The target is the probable chemoreceptor glutamine deamidase CheD from Fulvivirga.

Target sequence: MLVSAWMNTDYFLKPGELIVTKNPIHITTILGSCISVSLFDPVLKLGGMNHYMLPFWNGRDQNPFKYGNCAIKALIKRMVNNGAVHDRIIAGVYGGAFSSNSVFKIGHQNAMIAQEVLHEQGIKIHEQNVGGRYGRKIRFSVSTNEVIINYLN

Starting minibinder sequence: MDFWDVIEREFRGYYRDDRSMRREMRFLRADYRDYVEERRRRGGVLSEKSVLVQFFRLIVRELREAREEGDNDDLYRLFQRVLEAIERQ

Co-folded model of the target and the binder:
């Protein structure tokens, strides 16, 4: 399809952002200890992604989407508000790198919060690429739910 | 002396949501257990206070380095207060 080739647009997702769209674009982001969660409704071809940095909002930061416990719920709500059917939504979880020498393992905490919140919300994780010591650049296809992962070493 | 009561008091003042505070405390305790186990393999210091001070000093250093790259000022200040509170005991 020529239309798909012409709409091959990359959107760079910054920390503390989230996006939900039916547009057949690719979302790219770079993840160290941060996590991106992808959500996809396979019937609507509706996809979304966030990028959060820390697991728990303190109640004061002006951008709660920097925090996994808020950002994941917000992404789910935006999917449903855009017509997604909750029971159809599937998730991917990416990032959460941490050094074996680190004593405060934020990457691990971020990955654990994604698993906990998605489980609590009844959303199945279809793909998980978390942990390890290397950062990642990921490219998420909104229309197909495909994710390409390139490790940064 | 229970240093973890001191630590929890600082965390409770920082997080408005008690569930978030307890979850972060759970993760922190796990990281501390890993740190203590690593120190035992090295034949480290025996004092509980000394081990806690070293652990939190490393966290403050890690957050200071990350702070220079991004948005974690509030968390950095929390751990600074925790370290100071432990040192006063």
């Amino acid at each position: 399809m020529l239309v798909s080739a012409w709409m091959n647009t990359d959107y760079f997702l910054k920390p503390g952002e989230l996006i939900v769209t039916k547009n057949p674009i690719h979302i790219t982001t770079i993840l160290g200890s941060c996590i991106s969660v992808s959500l996809f409704d396979p019937v609507l071809k509706l996809g979304g992604m966030n990028h959060y940095m820390l697991p728990f909002w303190n109640g004061r930061d002006q951008n709660p989407f920097k925090y996994g416990n808020c950002a994941i719920k917000a992404l789910i709500k935006r999917m449903v508000n855009n017509g997604a059917v909750h029971d159809r939504i599937i998730a991917g979880v990416y990032g959460g790198a941490f050094s074996s020498n680190s004593v405060f393992k934020i990457g691990h905490q971020n990955a654990m919060i994604a698993q906990e919140v998605l489980h609590e919300q009844g959303i199945k994780i279809h793909e998980q690429n978390v942990g390890g010591r290397y950062g990642r650049k990921i490219r998420f296809s909104v229309s197909t739910n495909e994710v390409i992962i390139n490790y940064l070493n | 002396m229970d240093f973890w009561d001191v630590i929890e008091r600082e965390f409770r003042g920082y997080y408005r949501d008690d569930r978030s505070m307890r979850r972060e405390m759970r993760f922190l305790r796990a990281d501390y257990r890993d740190y203590v186990e690593e120190r035992r393999r090295r034949g480290g210091v025996l004092s509980e206070k000394s081990v806690l001070v070293q652990f939190f000093r490393l966290i403050v250093r890690e957050l200071r380095e990350a702070r220079e790259e991004g948005d974690n000022d509030d968390l950095y200040r929390l751990f600074q207060r925790v370290l100071e509170a432990i040192e006063r005991q």

None of these binders has been made or assayed, and all structures and binding effects are computed predictions.

## Mutant 1

The binder receives p.Arg16Lys and p.Glu24Asn. Loop residue Arg16 hydrogen-bonds to the target backbone at Asn58 and Gly59 and lies against Gly59 and Arg60, while Glu24, in helix 2, rests on target Phe56. Following these replacements, the binder is predicted to bind much more weakly. No reliable pose emerges, and the two effects cannot be separated. The starting design remains the current lead.

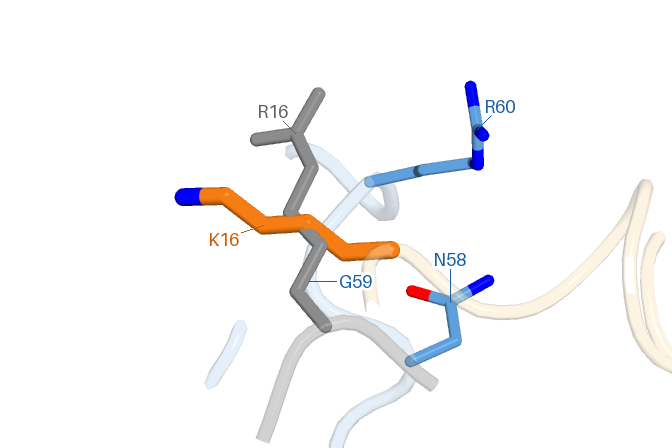
Binder p.Arg16Lys by target Asn58, Gly59 and Arg60, with the old side chain gray, the new one orange and target residues blue. Each close-up shows one of several predicted models, with close polar atoms joined by dashes; the description keeps to bonds found in a majority of the models.

## Mutant 2

Helix 2 takes p.Phe27Leu and p.Asp31Asn. Phe27 covers target Phe56, Gln109 and Met112, and Asp31 touches target Lys105 and hydrogen-bonds to its backbone. The binder is now expected to bind less readily, and neither change is kept. Leu27 no longer reaches Met112, and Asn31 bonds to the backbone of target Phe104 instead. Reduced hydrophobic coverage, the missing charge beside Lys105, or both may be responsible.

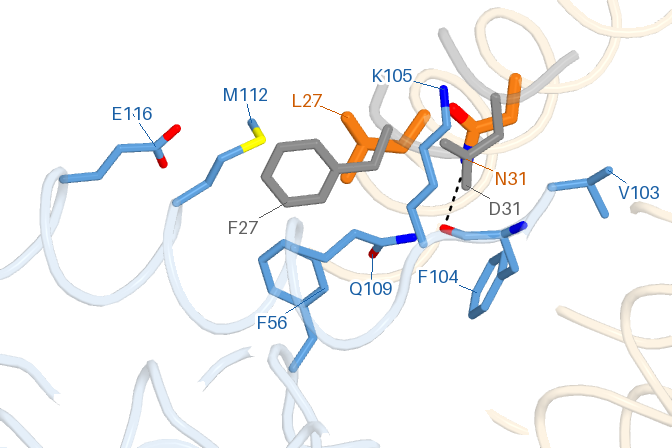
Binder p.Phe27Leu and p.Asp31Asn near target Phe56, Phe104, Lys105, Gln109 and Met112.

## Mutant 3

Here p.Phe27Met accompanies p.Asp34Glu, both in helix 2. Phe27 lies across target Phe56, Gln109 and Met112, and Asp34 forms a salt bridge with target Lys105. The target is predicted to associate far less readily with this mutant than with the current lead, which stands. The binder cannot be placed with confidence. Since glutamate preserves the charge, loss of the flat aromatic ring is the likelier, though unproven, cause.

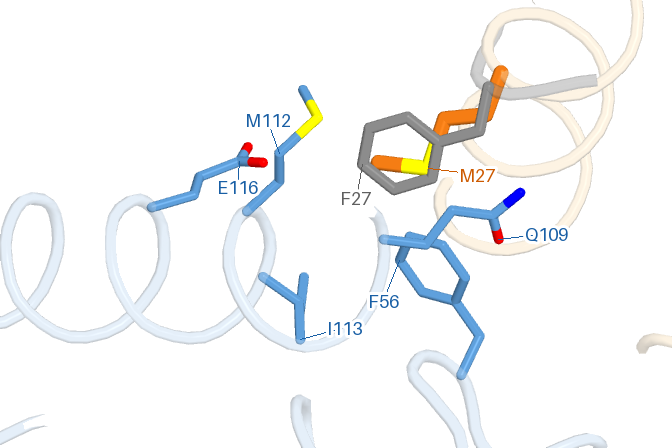
Binder p.Phe27Met near target Phe56, Gln109 and Met112.

## Mutant 4

Consider p.Ser20Glu in helix 2 and p.Asp71Arg in the loop before helix 4. Ser20 sits against target Phe56 and hydrogen-bonds to target Asn69, while Asp71 pairs with target Lys66. Together they greatly worsen predicted binding and are dropped. The pose is uncertain, but glutamate may crowd a site suited to serine, and arginine could repel Lys66.

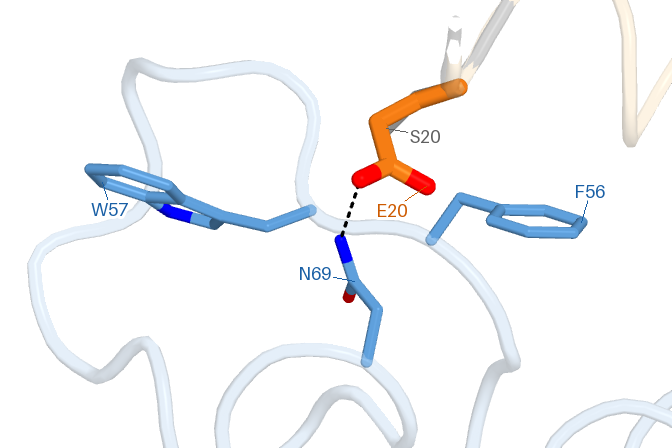
Binder p.Ser20Glu near target Phe56, Trp57 and Asn69.

## Mutant 5

The lone replacement p.Ile59Leu alters a helix 3 residue that contacts target Phe104. With it in place, predicted binding falls steeply, so Ile59 stays. No dependable pose is available to explain the loss. Because leucine and isoleucine differ in branching rather than size, the position probably demands a particular shape as well as hydrophobicity.

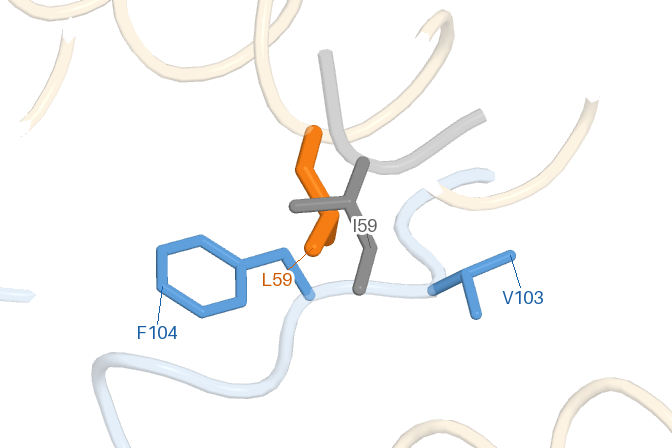
Binder p.Ile59Leu near target Val103 and Phe104.

## Mutant 6

In helix 2, p.Asp31Trp and p.Asp34Tyr exchange two acids for aromatics. Both aspartates engage target Lys105, Asp31 through a backbone hydrogen bond and Asp34 through a salt bridge. The upshot is far poorer predicted binding, and the current lead is retained. The model finds no convincing arrangement. Bulky neutral rings plausibly make poor partners for this charged stretch of target loop.

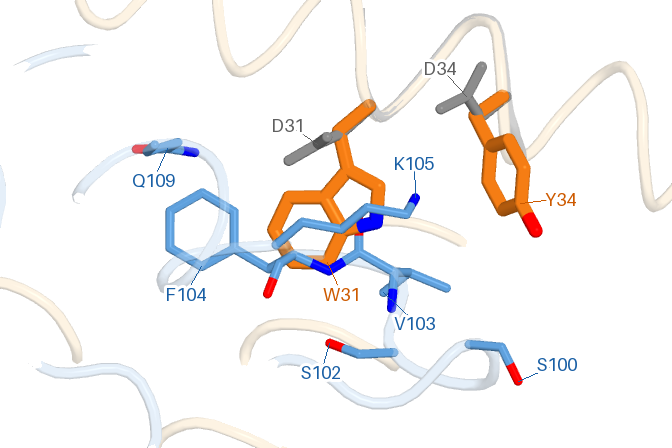
Binder p.Asp31Trp and p.Asp34Tyr, overlaid on the earlier design's pose, near target Phe104, Lys105 and Gln109.

## Mutant 7

The replacement p.Glu24Lys reverses the charge of a helix 2 residue resting on target Phe56. Following this change, the binder is predicted to bind much more weakly, and Glu24 is retained. Lys24 still touches Phe56, reaches target Phe104 and hydrogen-bonds to target Gln109. However, binder Leu28 loses Phe104, and binder Asp31 loses its bond to the target's Lys105 backbone. The long, positive side chain may gain its contacts by disturbing more useful ones.

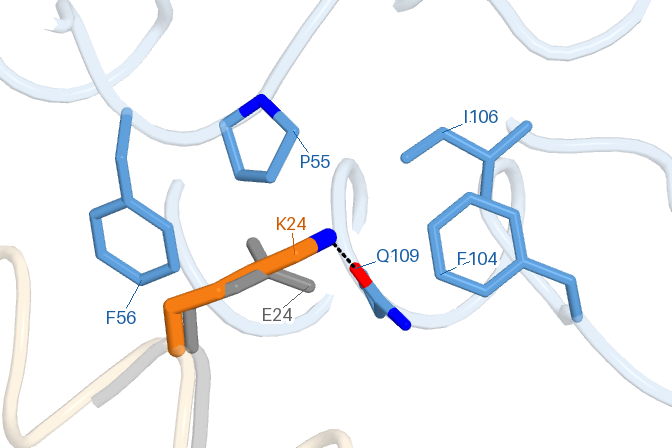
Binder p.Glu24Lys near target Phe56, Phe104 and Gln109.

## Mutant 8

Helix 4 receives p.Leu75Phe, at a residue that contacts target Leu54. The binder is now expected to bind far more readily, and this mutant becomes the current lead. Phe75 keeps Leu54 and also reaches target Phe104, so the larger ring probably joins two hydrophobic patches. The predicted gain comes although binder Leu63 leaves Phe104 and the salt bridges from binder Arg26 and Asp34 to target Glu116 and Lys105, respectively, disappear.

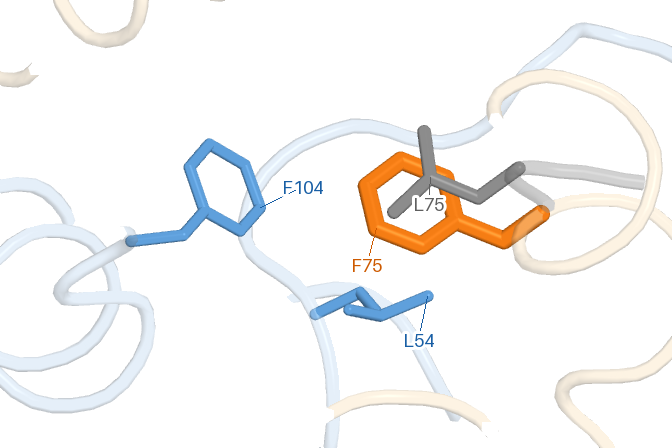
Binder p.Leu75Phe with target Leu54 and Phe104.

## Mutant 9

On the Phe75 background, p.Glu62Lys is combined with p.Asp71Ser. Glu62, in helix 3, hydrogen-bonds to target Ser102 and the Val103 backbone, and loop residue Asp71 pairs with target Lys66. The target is predicted to associate less readily with this mutant, which is set aside. Lys62 only grazes target Ser102 and Phe104, and Ser71 makes no lasting contact. Lysine cannot accept hydrogen bonds as glutamate does, and serine cannot form a salt bridge, so either loss could contribute.

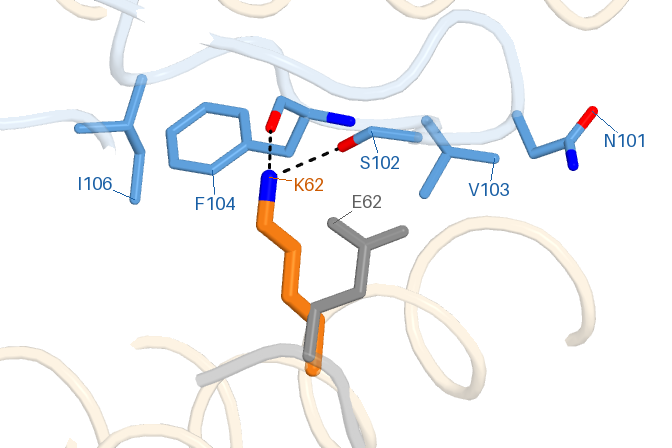
Binder p.Glu62Lys near target Ser102, Val103 and Phe104.

## Mutant 10

Next, consider p.Tyr35Trp with the reversion p.Phe75Leu. Tyr35, in helix 2, leans on target Val103, and Phe75 spans target Leu54 and Phe104. The pair worsens predicted binding sharply and is discarded. No trustworthy pose results. Given mutant 8, losing Phe75 could account for much of the decline, leaving the effect of Trp35 unknown.

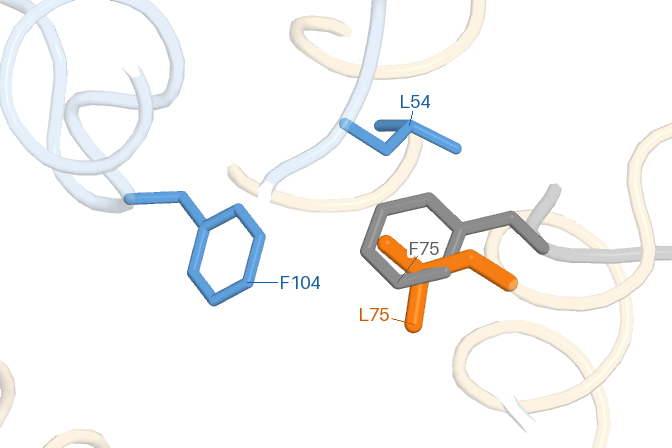
Binder p.Phe75Leu with target Leu54 and Phe104.

## Mutant 11

The replacement p.Arg19Trp affects a helix 2 residue that forms a salt bridge with target Glu120. With it in place, predicted binding stays about level, and the current lead keeps Arg19. Trp19 gives up the bridge and settles against target Phe56. Either the new packing offsets the lost charge pair, or neither matters much.

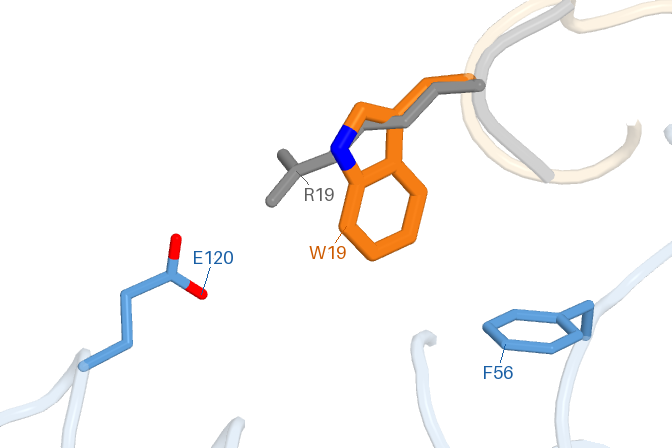
Binder p.Arg19Trp near target Phe56 and Glu120.

## Mutant 12

Here p.Phe75Met substitutes a flexible chain for the helix 4 ring touching target Leu54 and Phe104. The net result is much weaker predicted binding, so Phe75 stays. Met75 contacts only Leu54, as leucine did, and the return of binder Leu63 to Phe104 and binder Asp34 to target Lys105 does not compensate. All three residues tried here fit the inference that reaching Phe104 from this position matters.

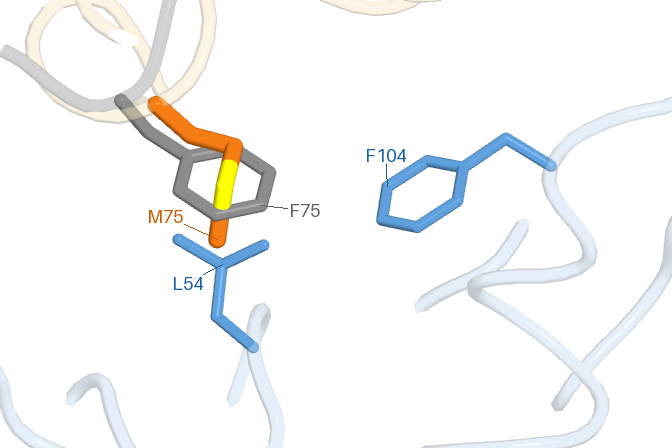
Binder p.Phe75Met with target Leu54 and Phe104.

## Mutant 13

This mutant pairs p.Tyr15His with p.Arg23Val. Loop residue Tyr15 lies on target Phe56 and Asn58, while Arg23, in helix 2, flanks Phe56 and forms a salt bridge with target Glu116. Following both replacements, the binder is predicted to bind much more weakly, and neither is adopted. His15 and Val23 retain only Phe56, and binder Arg16 loses its hydrogen bonds to the target's Asn58 and Gly59 backbone. The smaller side chains may anchor this region less well, although their individual roles are unresolved.

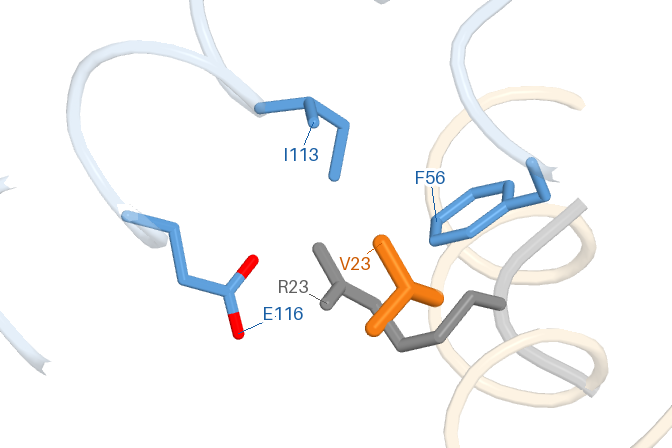
Binder p.Arg23Val near target Phe56, Ile113 and Glu116.

## Mutant 14

The replacements are p.Tyr14Thr in helix 1 and p.Glu62Trp in helix 3. Tyr14 rests against target Asn58, and Glu62 hydrogen-bonds to target Ser102 and the Val103 backbone. The binder is now expected to bind far less readily, leaving the current lead unchanged. Its placement is unreliable. Threonine may be too short to cover Asn58, and tryptophan cannot reproduce the bonds of a carboxylate.

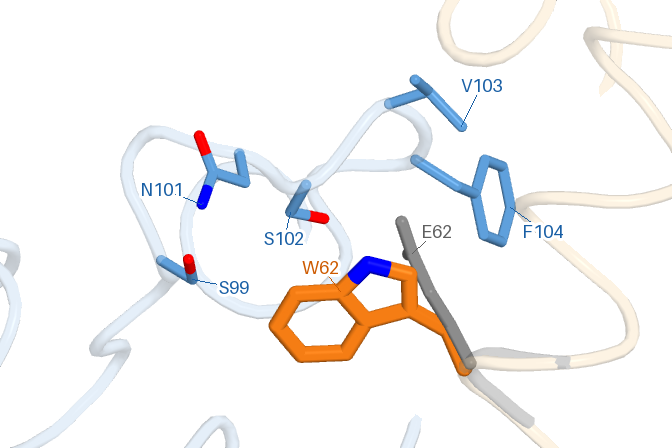
Binder p.Glu62Trp, overlaid on the earlier design's pose, near target Ser102, Val103 and Phe104.

## Mutant 15

Applied alone, p.Asp34Glu lengthens a helix 2 residue that scarcely reaches target Lys105 in the current lead. The target is predicted to associate about as readily as before, and Asp34 is kept. Glu34 restores the salt bridge, which thus appears to contribute little. This also points toward Met27 as the problem in mutant 3, although that mutant lacks Phe75.

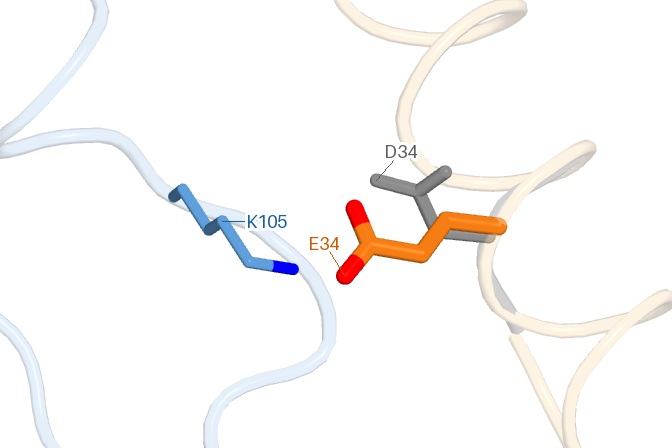
Binder p.Asp34Glu with target Lys105.

## Mutant 16

Consider p.Glu24Gln together with p.Asn72Tyr. In the current lead, Glu24 of helix 2 touches target Phe56 and hydrogen-bonds to target Gln109, whereas loop residue Asn72 has no persistent target contact. The combination improves predicted binding and becomes the current lead. Gln24 preserves both interactions, Tyr72 lies against target Met53 and Leu54, and binder Asp31 gains a hydrogen bond to Gln109. Tyr72 plausibly extends the hydrophobic patch beside binder Phe75, but removing the charge at position 24 may also help.

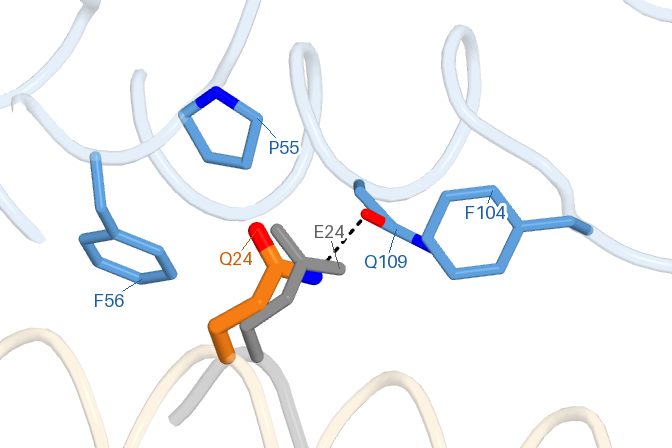
Binder p.Glu24Gln near target Phe56, Phe104 and Gln109.

## Final design

Mutant 16 is the best design overall, carrying p.Glu24Gln, p.Asn72Tyr and p.Leu75Phe. Its interface is modelled with confidence, and its predicted binding far exceeds that of the starting design.

Final sequence: MDFWDVIEREFRGYYRDDRSMRRQMRFLRADYRDYVEERRRRGGVLSEKSVLVQFFRLIVRELREAREEGDYDDFYRLFQRVLEAIERQ

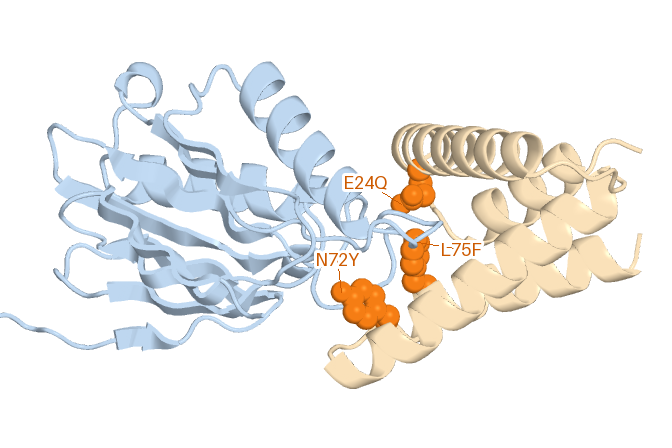
The final complex, with the target pale blue, the binder pale orange and side chains that differ from the start as orange spheres.

The predictions favor closely fitted hydrophobic packing around target Phe104, Leu54 and Phe56. The clearest preferences are phenylalanine at binder position 75, spanning Leu54 and Phe104, and isoleucine at 59, against Phe104. Binder Leu28 and Phe79 also meet Phe104, while Tyr35, Phe55 and Leu58 cover target Val103. Evidence from paired replacements supports aromatics at binder positions 15 and 27 beside Phe56, and at 72 beside target Met53 and Leu54.

Among the binder's polar residues, the models favor glutamine or glutamate at 24 near target Gln109, Asp31 by target Lys105, and Glu62 by target Ser102 and Val103. They also tentatively favor keeping binder Arg16 along target Asn58 and Gly59, a small Ser20, Arg23 opposite target Glu116, and Asp71 opposite target Lys66. The salt bridges from binder positions 19 and 34 appear dispensable.

The binder substitutions most clearly disfavored are lysine at 24, leucine at 59, and leucine or methionine at 75. Replacing the acids at 31, 34 or 62 with bulky aromatics also looks unpromising, although those changes are assessed only in pairs.